Nanobody mutants against an HxlR family transcriptional regulator from Mucilaginibacter

Target sequence: MGMINVNGKVQEATCLQERAAMLDTFEALAGKWKLPILRYLSNRPDEQNTFKKIQRELGAISAKVLTQELKDLETNKLITRTVLPTKPVMVAYRVTQHGLTVIPLTDQIVQWGLNHRTELR

Starting nanobody, numbered sequentially along the chain: QVQLQESGGGLVQPGGSLRLSCAASGSVFSIDFMGWYRQVPGKERELVATINDDGVAKFADSARGRFTISRGNAKNTVYLQMNNLKPEDTAVYYCWSYEEESGGEETWGQGTQVTVSS

The two are predicted to dock like this:
């Protein structure tokens, strides 16, 4: 049972509140690439993570898909896109503090996926 | 391929104002950032201001408070309003654009001269 804060009081969420929270989560995180992108960036906080670097390192993601995923992640305040005053000019992508809160969820997703793969054998 | 056309440079007295304009043409995709850089001879280009496709602007410290940046409604035109100009603002000003869907490609204009001199 999830916990919710209502005007400073922590209480158990109702079934309707839990369903709504799950739908909000999917709205923010659904798709093949959003979680892999967050995980990639969170492991490289001290690197200059450009669009080209992310695309190359993730592999089989198109520029169109990567663009859409990065914009969605920024809209949900999970990453930032920053034009750096470097030579040459660079646009860098970073995970926000809010975006880092997703990382423990990705650990659970990975473990479930590994177990699921074994189950399907 | 995106092409950028600047206008609005010129000679102005200290304390004066100029408005730079830049129009992008030939873009196939949305332009994620547009902005302005400047270069003094013998030095590297430096950021002046950028603005993203949601209208969020960022400025170099030297420009903050004196310059404003905006995009036209179609998002393919960018304007730099420069107020209270100082001799230190003398430079060639370059329009810049960035397109994520092209694979993170950037485009530069040919530059327009701004000269602040008494």
């Amino acid at each position: 049972m999830g916990m919710i804060n209502v005007n400073g009081k922590v209480q158990e969420a109702t079934c309707l509140q839990e369903r709504a929270a799950m739908l909000d989560t999917f709205e923010a995180l659904a798709g093949k690439w959003k979680l892999p992108i967050l995980r990639y960036l969170s492991n490289r906080p001290d690197e200059q993570n450009t669009f080209k670097k992310i695309q190359r390192e993730l592999g089989a993601i198109s520029a169109k898909v990567l663009t859409q995923e990065l914009k969605d992640l920024e809209t949900n305040k999970l990453i930032t896109r920053t034009v750096l005053p470097t030579k040459p000019v660079m646009v860098a992508y970073r995970v926000t503090q809010h975006g880092l809160t997703v990382i423990p969820l990705t650990d659970q997703i990975v473990q479930w996926g590994l177990n699921h793969r074994t189950e399907l054998r | 391929q995106v092409q950028l056309q600047e206008s609005g440079g010129g000679l102005v007295q200290p304390g004066g104002s100029l408005r730079l304009s830049c129009a992008a043409s030939g873009s196939v995709f949305s332009i994620d950032f547009m902005g302005w850089y400047r270069q003094v001879p013998g030095k590297e280009r430096e950021l002046v201001a950028t603005i993203n496709d949601d209208g969020v602007a960022k400025f170099a410290d030297s420009a903050r408070g004196r310059f404003t940046i905006s995009r036209g409604n179609a998002k393919n035109t960018v304007y730099l309003q420069m107020n209270n100009l100082k001799p230190e603002d003398t430079a060639v000003y370059y329009c810049w654009s960035y397109e994520e869907e092209s694979g993170g490609e950037e485009t530069w204009g040919q530059g327009t001269q701004v000269t602040v001199s008494s």

All structures and outcomes here are computed, and none has been tested by experiment.

1. Predicted binding after G104->Q deteriorates relative to the starting nanobody, which is the baseline. G104 in CDR3 only grazes the target's helical residues F51 and K52. With glutamine there, the model cannot place the binder reliably, so no new contacts are available to explain the loss.

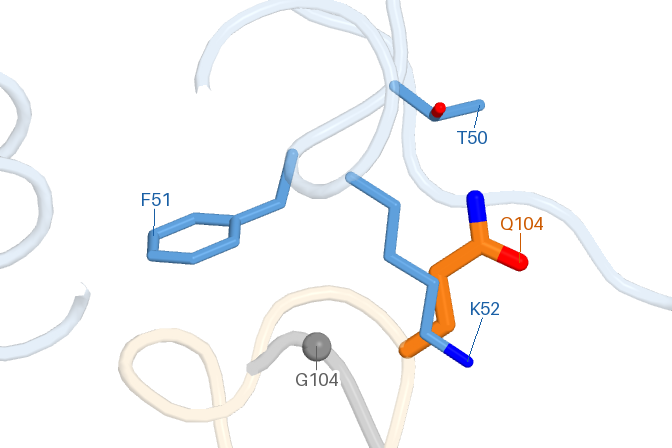
G104->Q laid onto the baseline pose near target T50, F51 and K52, with the old side chain gray, the new one orange and target residues blue. The close-ups each come from a single predicted structure, whose polar contacts are dashed; some don't hold up in repeat predictions, and the text doesn't count them.

2. On this prediction, F33->Y would weaken binding. F33 in CDR1 rests against R81 and V83 on a target strand, and the mutant's position on the target is uncertain. The added hydroxyl may be hard to accommodate in that spot.

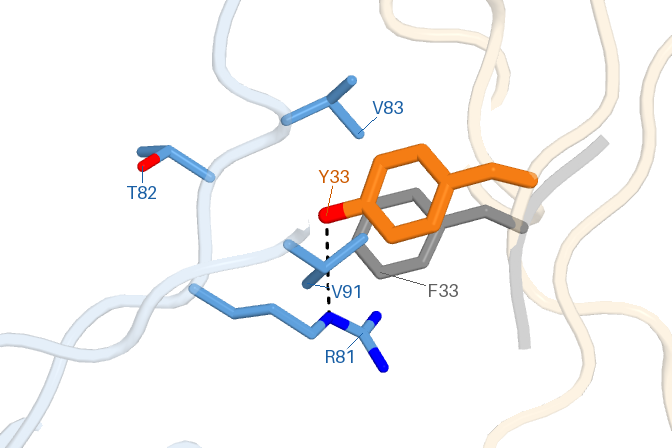
F33->Y with target R81, T82, V83 and V91.

3. The CDR3 combination W96->L, Y98->M, E100->I and E106->I seems, in the model, to hurt binding. Baseline W96 covers target V83, V89 and V91, while Y98 leans on V91 and hydrogen-bonds to target Y93. E100 contacts target F51, T67 and Y93 and forms a salt bridge with R81, whereas E106 just brushes V89. The mutant gives up aromatic surface and charge together and has no dependable pose, so no single mutation can be blamed.

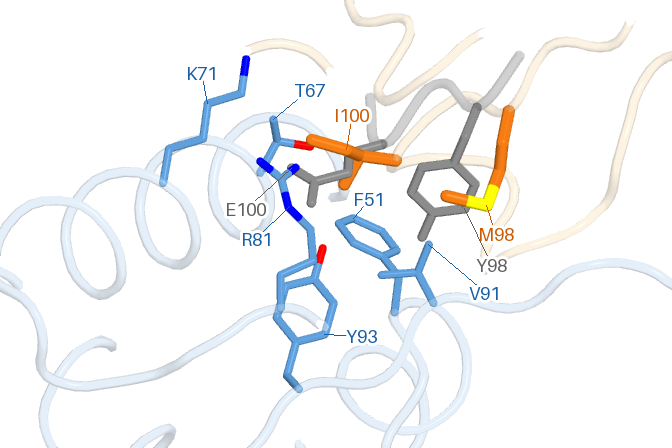
E100->I and Y98->M with target F51, T67, K71, R81, V91 and Y93.

4. Per the model, E100->D probably impairs recognition of the target. The glutamate lies along target F51 and T67, pairs with R81 and hydrogen-bonds to Y93. Aspartate keeps the charge but is a methylene shorter, and the docking becomes unreliable, which suggests that reach matters here.

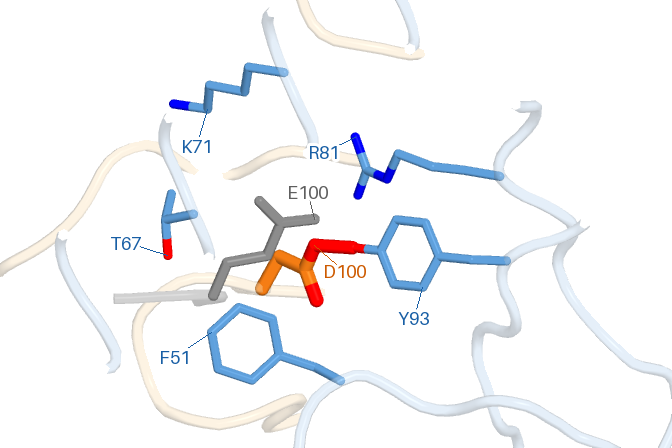
E100->D with target F51, T67, K71, R81 and Y93.

5. Modelled binding after Y98->W declines. The binder's tyrosine combines a ring against target V91 with a hydrogen bond to target Y93. Tryptophan is bulkier and carries its polar group elsewhere, so it may not manage both roles. No trustworthy complex emerges.

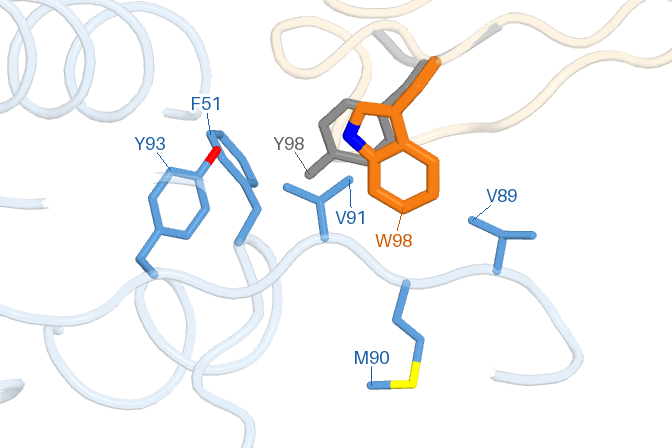
Y98->W with target F51, V89, M90, V91 and Y93.

6. Y98->G is predicted to make binding weaker. Glycine removes the side chain that meets target V91 and Y93, and it may also loosen CDR3. The binder's placement is again in doubt.

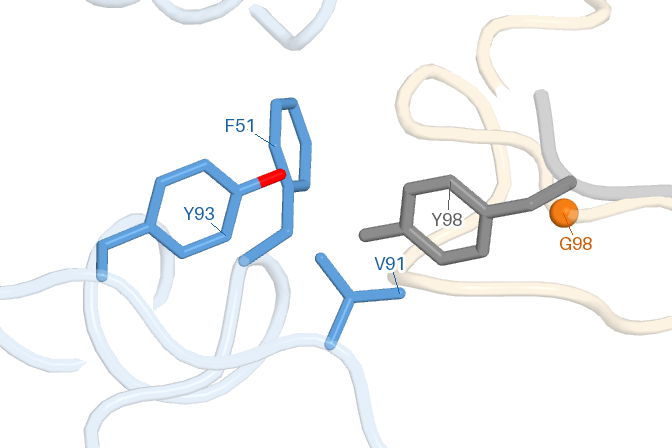
Y98->G laid onto the baseline pose, with target F51, V91 and Y93.

7. G103->Y appears to hurt computed binding. This CDR3 glycine skims target F51, K52 and A63, and the tyrosine mutant does not settle into a clear pose. The ring may crowd these helical residues, or the loop may need glycine's flexibility.

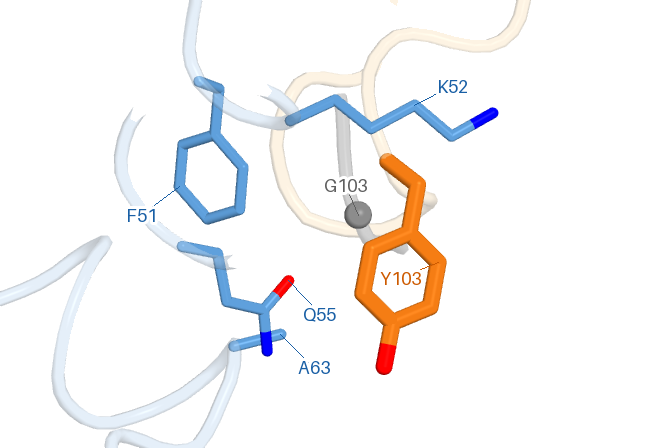
G103->Y with target F51, K52, Q55 and A63.

8. According to the model, D32->L probably reduces recognition. D32 in CDR1 forms salt bridges with target K71 and R81. Leucine would put a branched, nonpolar group beside those charges, plausibly a poor match, though the mutant's pose is too uncertain to confirm this.

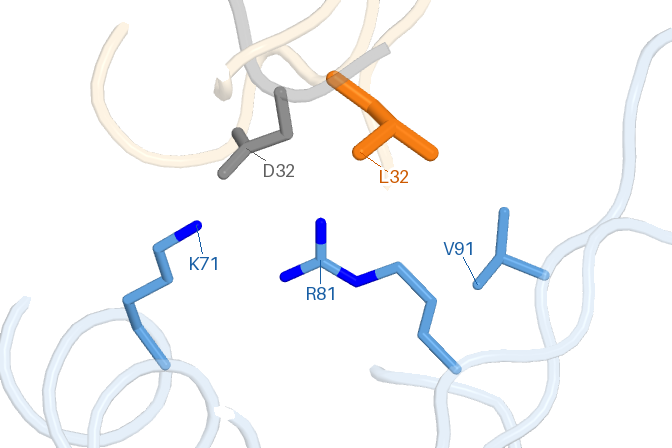
D32->L with target K71, R81 and V91.

9. Binding after Y98->E is predicted to deteriorate. Glutamate can accept hydrogen bonds but offers no ring to cover target V91, and the model finds no convincing complex. Together with the tryptophan and glycine mutants, this points to a need for tyrosine's particular shape and hydroxyl.

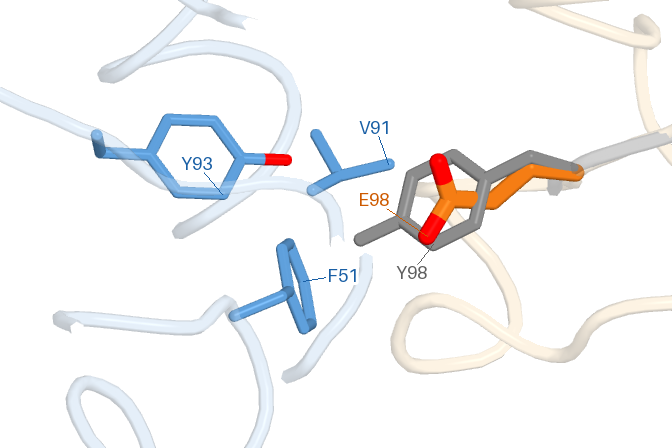
Y98->E laid onto the baseline pose, with target F51, V91 and Y93.

10. On this prediction, F33->Q would lower affinity. A flexible amide replaces the ring lying on target R81 and V83, and the binder has no secure placement. Like the tyrosine mutant, it suggests that this site dislikes added polarity.

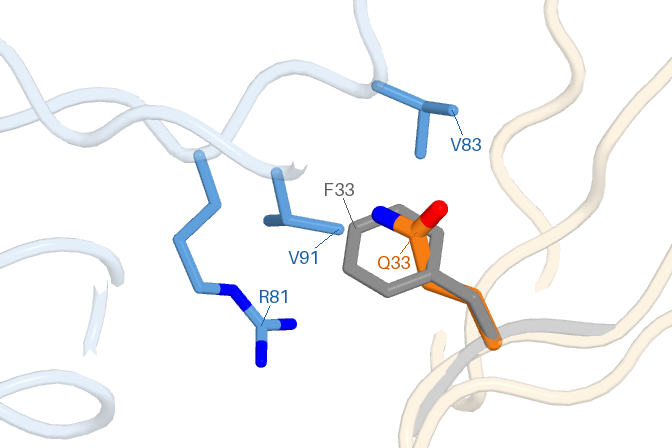
F33->Q laid onto the baseline pose, with target R81, V83 and V91.

11. S30->D seems to harm predicted binding. S30 in CDR1 makes only glancing contact with target K71. An acid might pair with that lysine, but the mutant gives no reliable pose, and the contacts do not explain why.

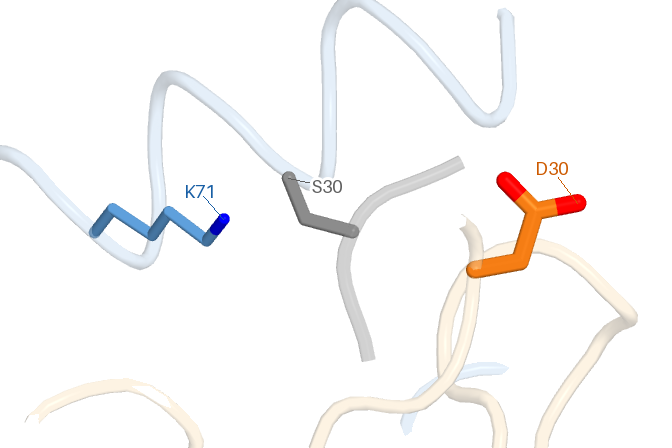
S30->D with target K71.

12. Per the model, G104->D probably enhances recognition by a large margin. Where glycine hardly reaches the target, aspartate sits against F51 and K52 and hydrogen-bonds to their backbone and to target T50. A short carboxylate suits backbone amides, which may be why it helps where the longer, neutral glutamine does not. Elsewhere, binder Y98 gains a hydrogen bond to the backbone of target V91, and binder E101 gains one to target T67. Binder D32 loses its salt bridge to K71, while binder T50 and W96 lose contact with target V83 and V91, respectively. This mutant becomes the baseline.

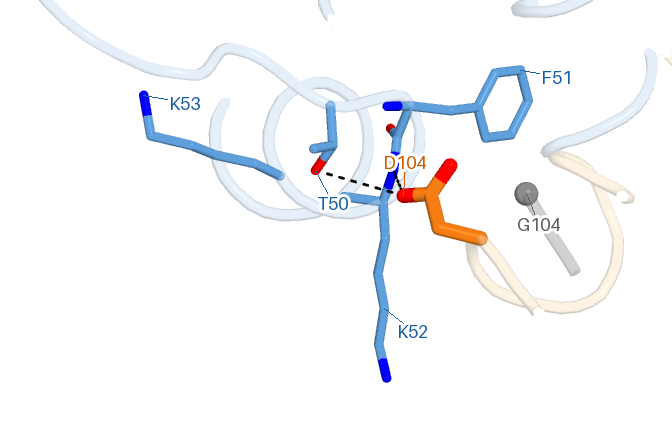
G104->D with target T50, F51, K52 and K53.

13. Predicted binding after F33->L deteriorates sharply. In the new baseline, F33 touches target V91 as well as R81 and V83. Leucine is hydrophobic too, yet its pose is unresolved, so the flat ring itself probably matters.

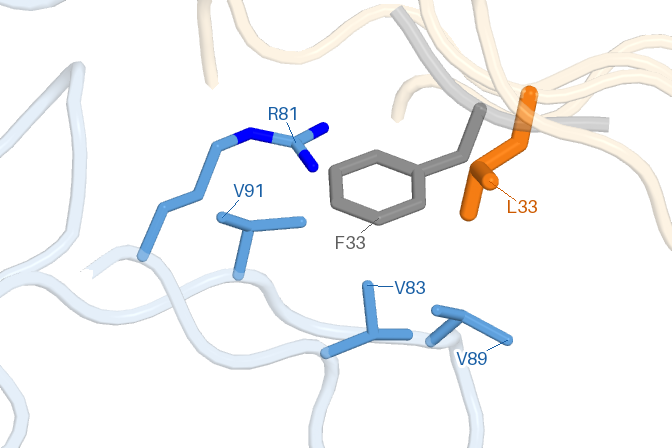
F33->L with target R81, V83, V89 and V91.

14. On this prediction, E106->V would make binding much weaker. The CDR3 glutamate lightly touches target P88 and V89, and valine keeps only the faint contact with V89. Binder T50 even regains target V83, so the contacts do not account for a drop this large.

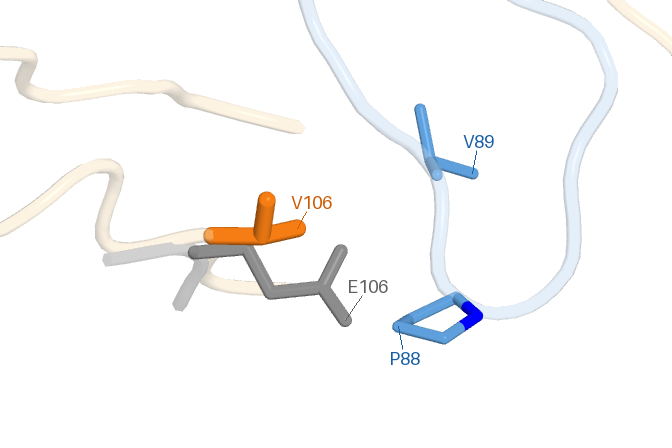
E106->V with target P88 and V89.

15. D32->G seems, in the model, to help binding. The baseline aspartate still forms a salt bridge with target R81, which glycine merely grazes, and binder E100 stops resting against target Y93. These losses do not explain the gain. Since leucine fares worse here, albeit on the earlier baseline, CDR1 may benefit from room or flexibility rather than simply from losing the charge. The mutation is carried forward.

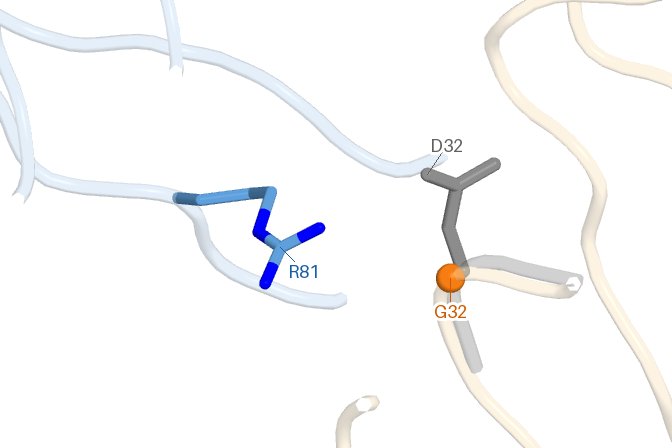
D32->G with target R81.

16. Per the model, combining S30->N, K58->N, D104->G and E106->S probably enhances recognition. Binder position 30 has no stable target contact before or after. K58 in CDR2 loses a light touch on target T82, as E106 does on P88 and V89. Restoring G104 gives up the hydrogen bonds to target T50, F51 and K52. Meanwhile, binder W96 regains target V91, and binder E100 settles against target T67. Binder Y98 hydrogen-bonds to Y93 again, leaving target M90 and the V91 backbone, and binder E101 leaves target A63. No mutation can be credited alone, but D104 appears dispensable in this setting. The whole set enters the baseline.

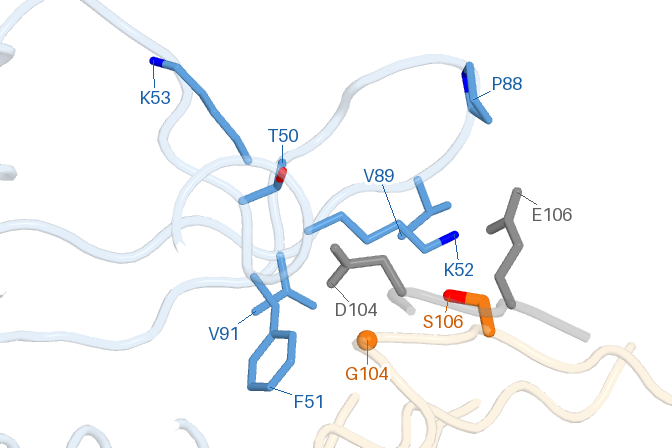
D104->G and E106->S with target T50, F51, K52, K53, P88, V89 and V91.

17. Modelled binding after F33->W deteriorates greatly. Phenylalanine lies across target R81, V83 and V91, whereas the larger indole yields no credible docking. With tyrosine, glutamine and leucine also worse, the site seems selective for both size and a nonpolar ring.

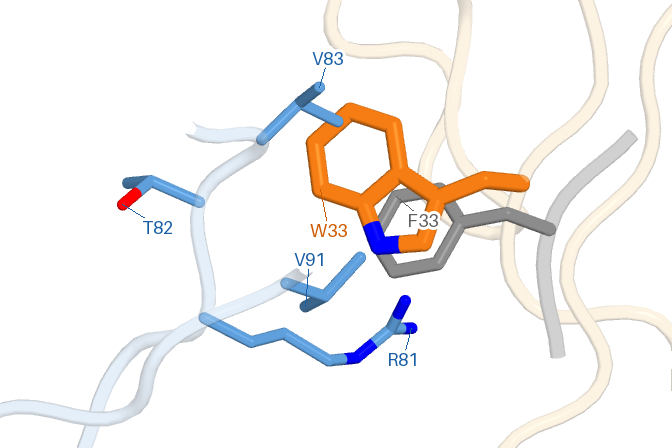
F33->W with target R81, T82, V83 and V91.

18. On this prediction, E101->D would make binding weaker. E101 in CDR3 lies against the target's helical K64 and T67, with a backbone hydrogen bond to T67. Aspartate hydrogen-bonds to T67 but loses the close packing, probably because it is shorter. The baseline stays.

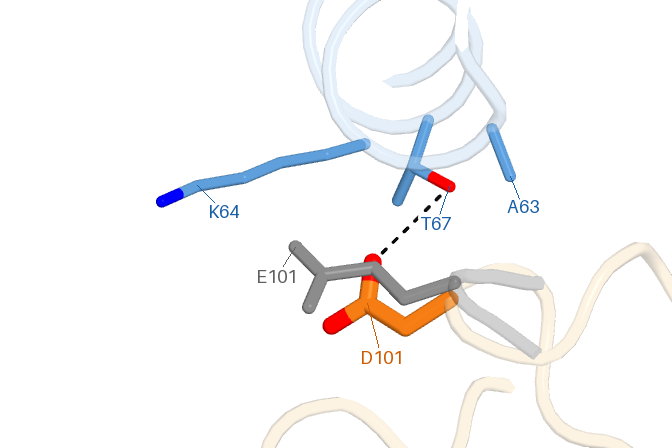
E101->D with target A63, K64 and T67.

The best design is mutant 16, which differs from the start by S30->N, D32->G, K58->N and E106->S. Its interface is modelled with confidence, and it is predicted to bind far better than the starting nanobody.

Final sequence: QVQLQESGGGLVQPGGSLRLSCAASGSVFNIGFMGWYRQVPGKERELVATINDDGVANFADSARGRFTISRGNAKNTVYLQMNNLKPEDTAVYYCWSYEEESGGESTWGQGTQVTVSS

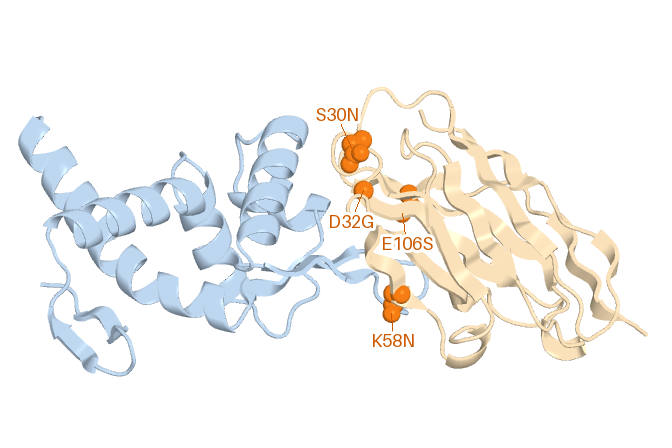
The whole final complex, with the target pale blue, the binder pale orange and side chains that differ from the start as orange spheres.

The predictions favor aromatic cover over the target's V83, V89 and V91. Binder F33 and Y98 tolerate none of the replacements tried, and Y98 also hydrogen-bonds to target Y93. Binder W96, T50 and framework residues Y37 and W108 complete this cover, though none is tested alone.

Around that patch, the modelled interface relies on acids facing the target's basic residues. Binder E100 needs glutamate's length, apparently to reach R81 and Y93, and so does E101 to lie along K64 and T67. Among untested binder positions, D53 pairs with target K71 and R81, D54 with K71 (despite the like charge of nearby target E74), E105 with K52, and E44 with K87.

At the binder's edges, the predictions favor small residues: glycine at 32 and 103, and glycine or aspartate at 104, depending on the other mutations. They disfavor bulky replacements at those sites, valine at 106, aspartate at 30, and shortening either E100 or E101.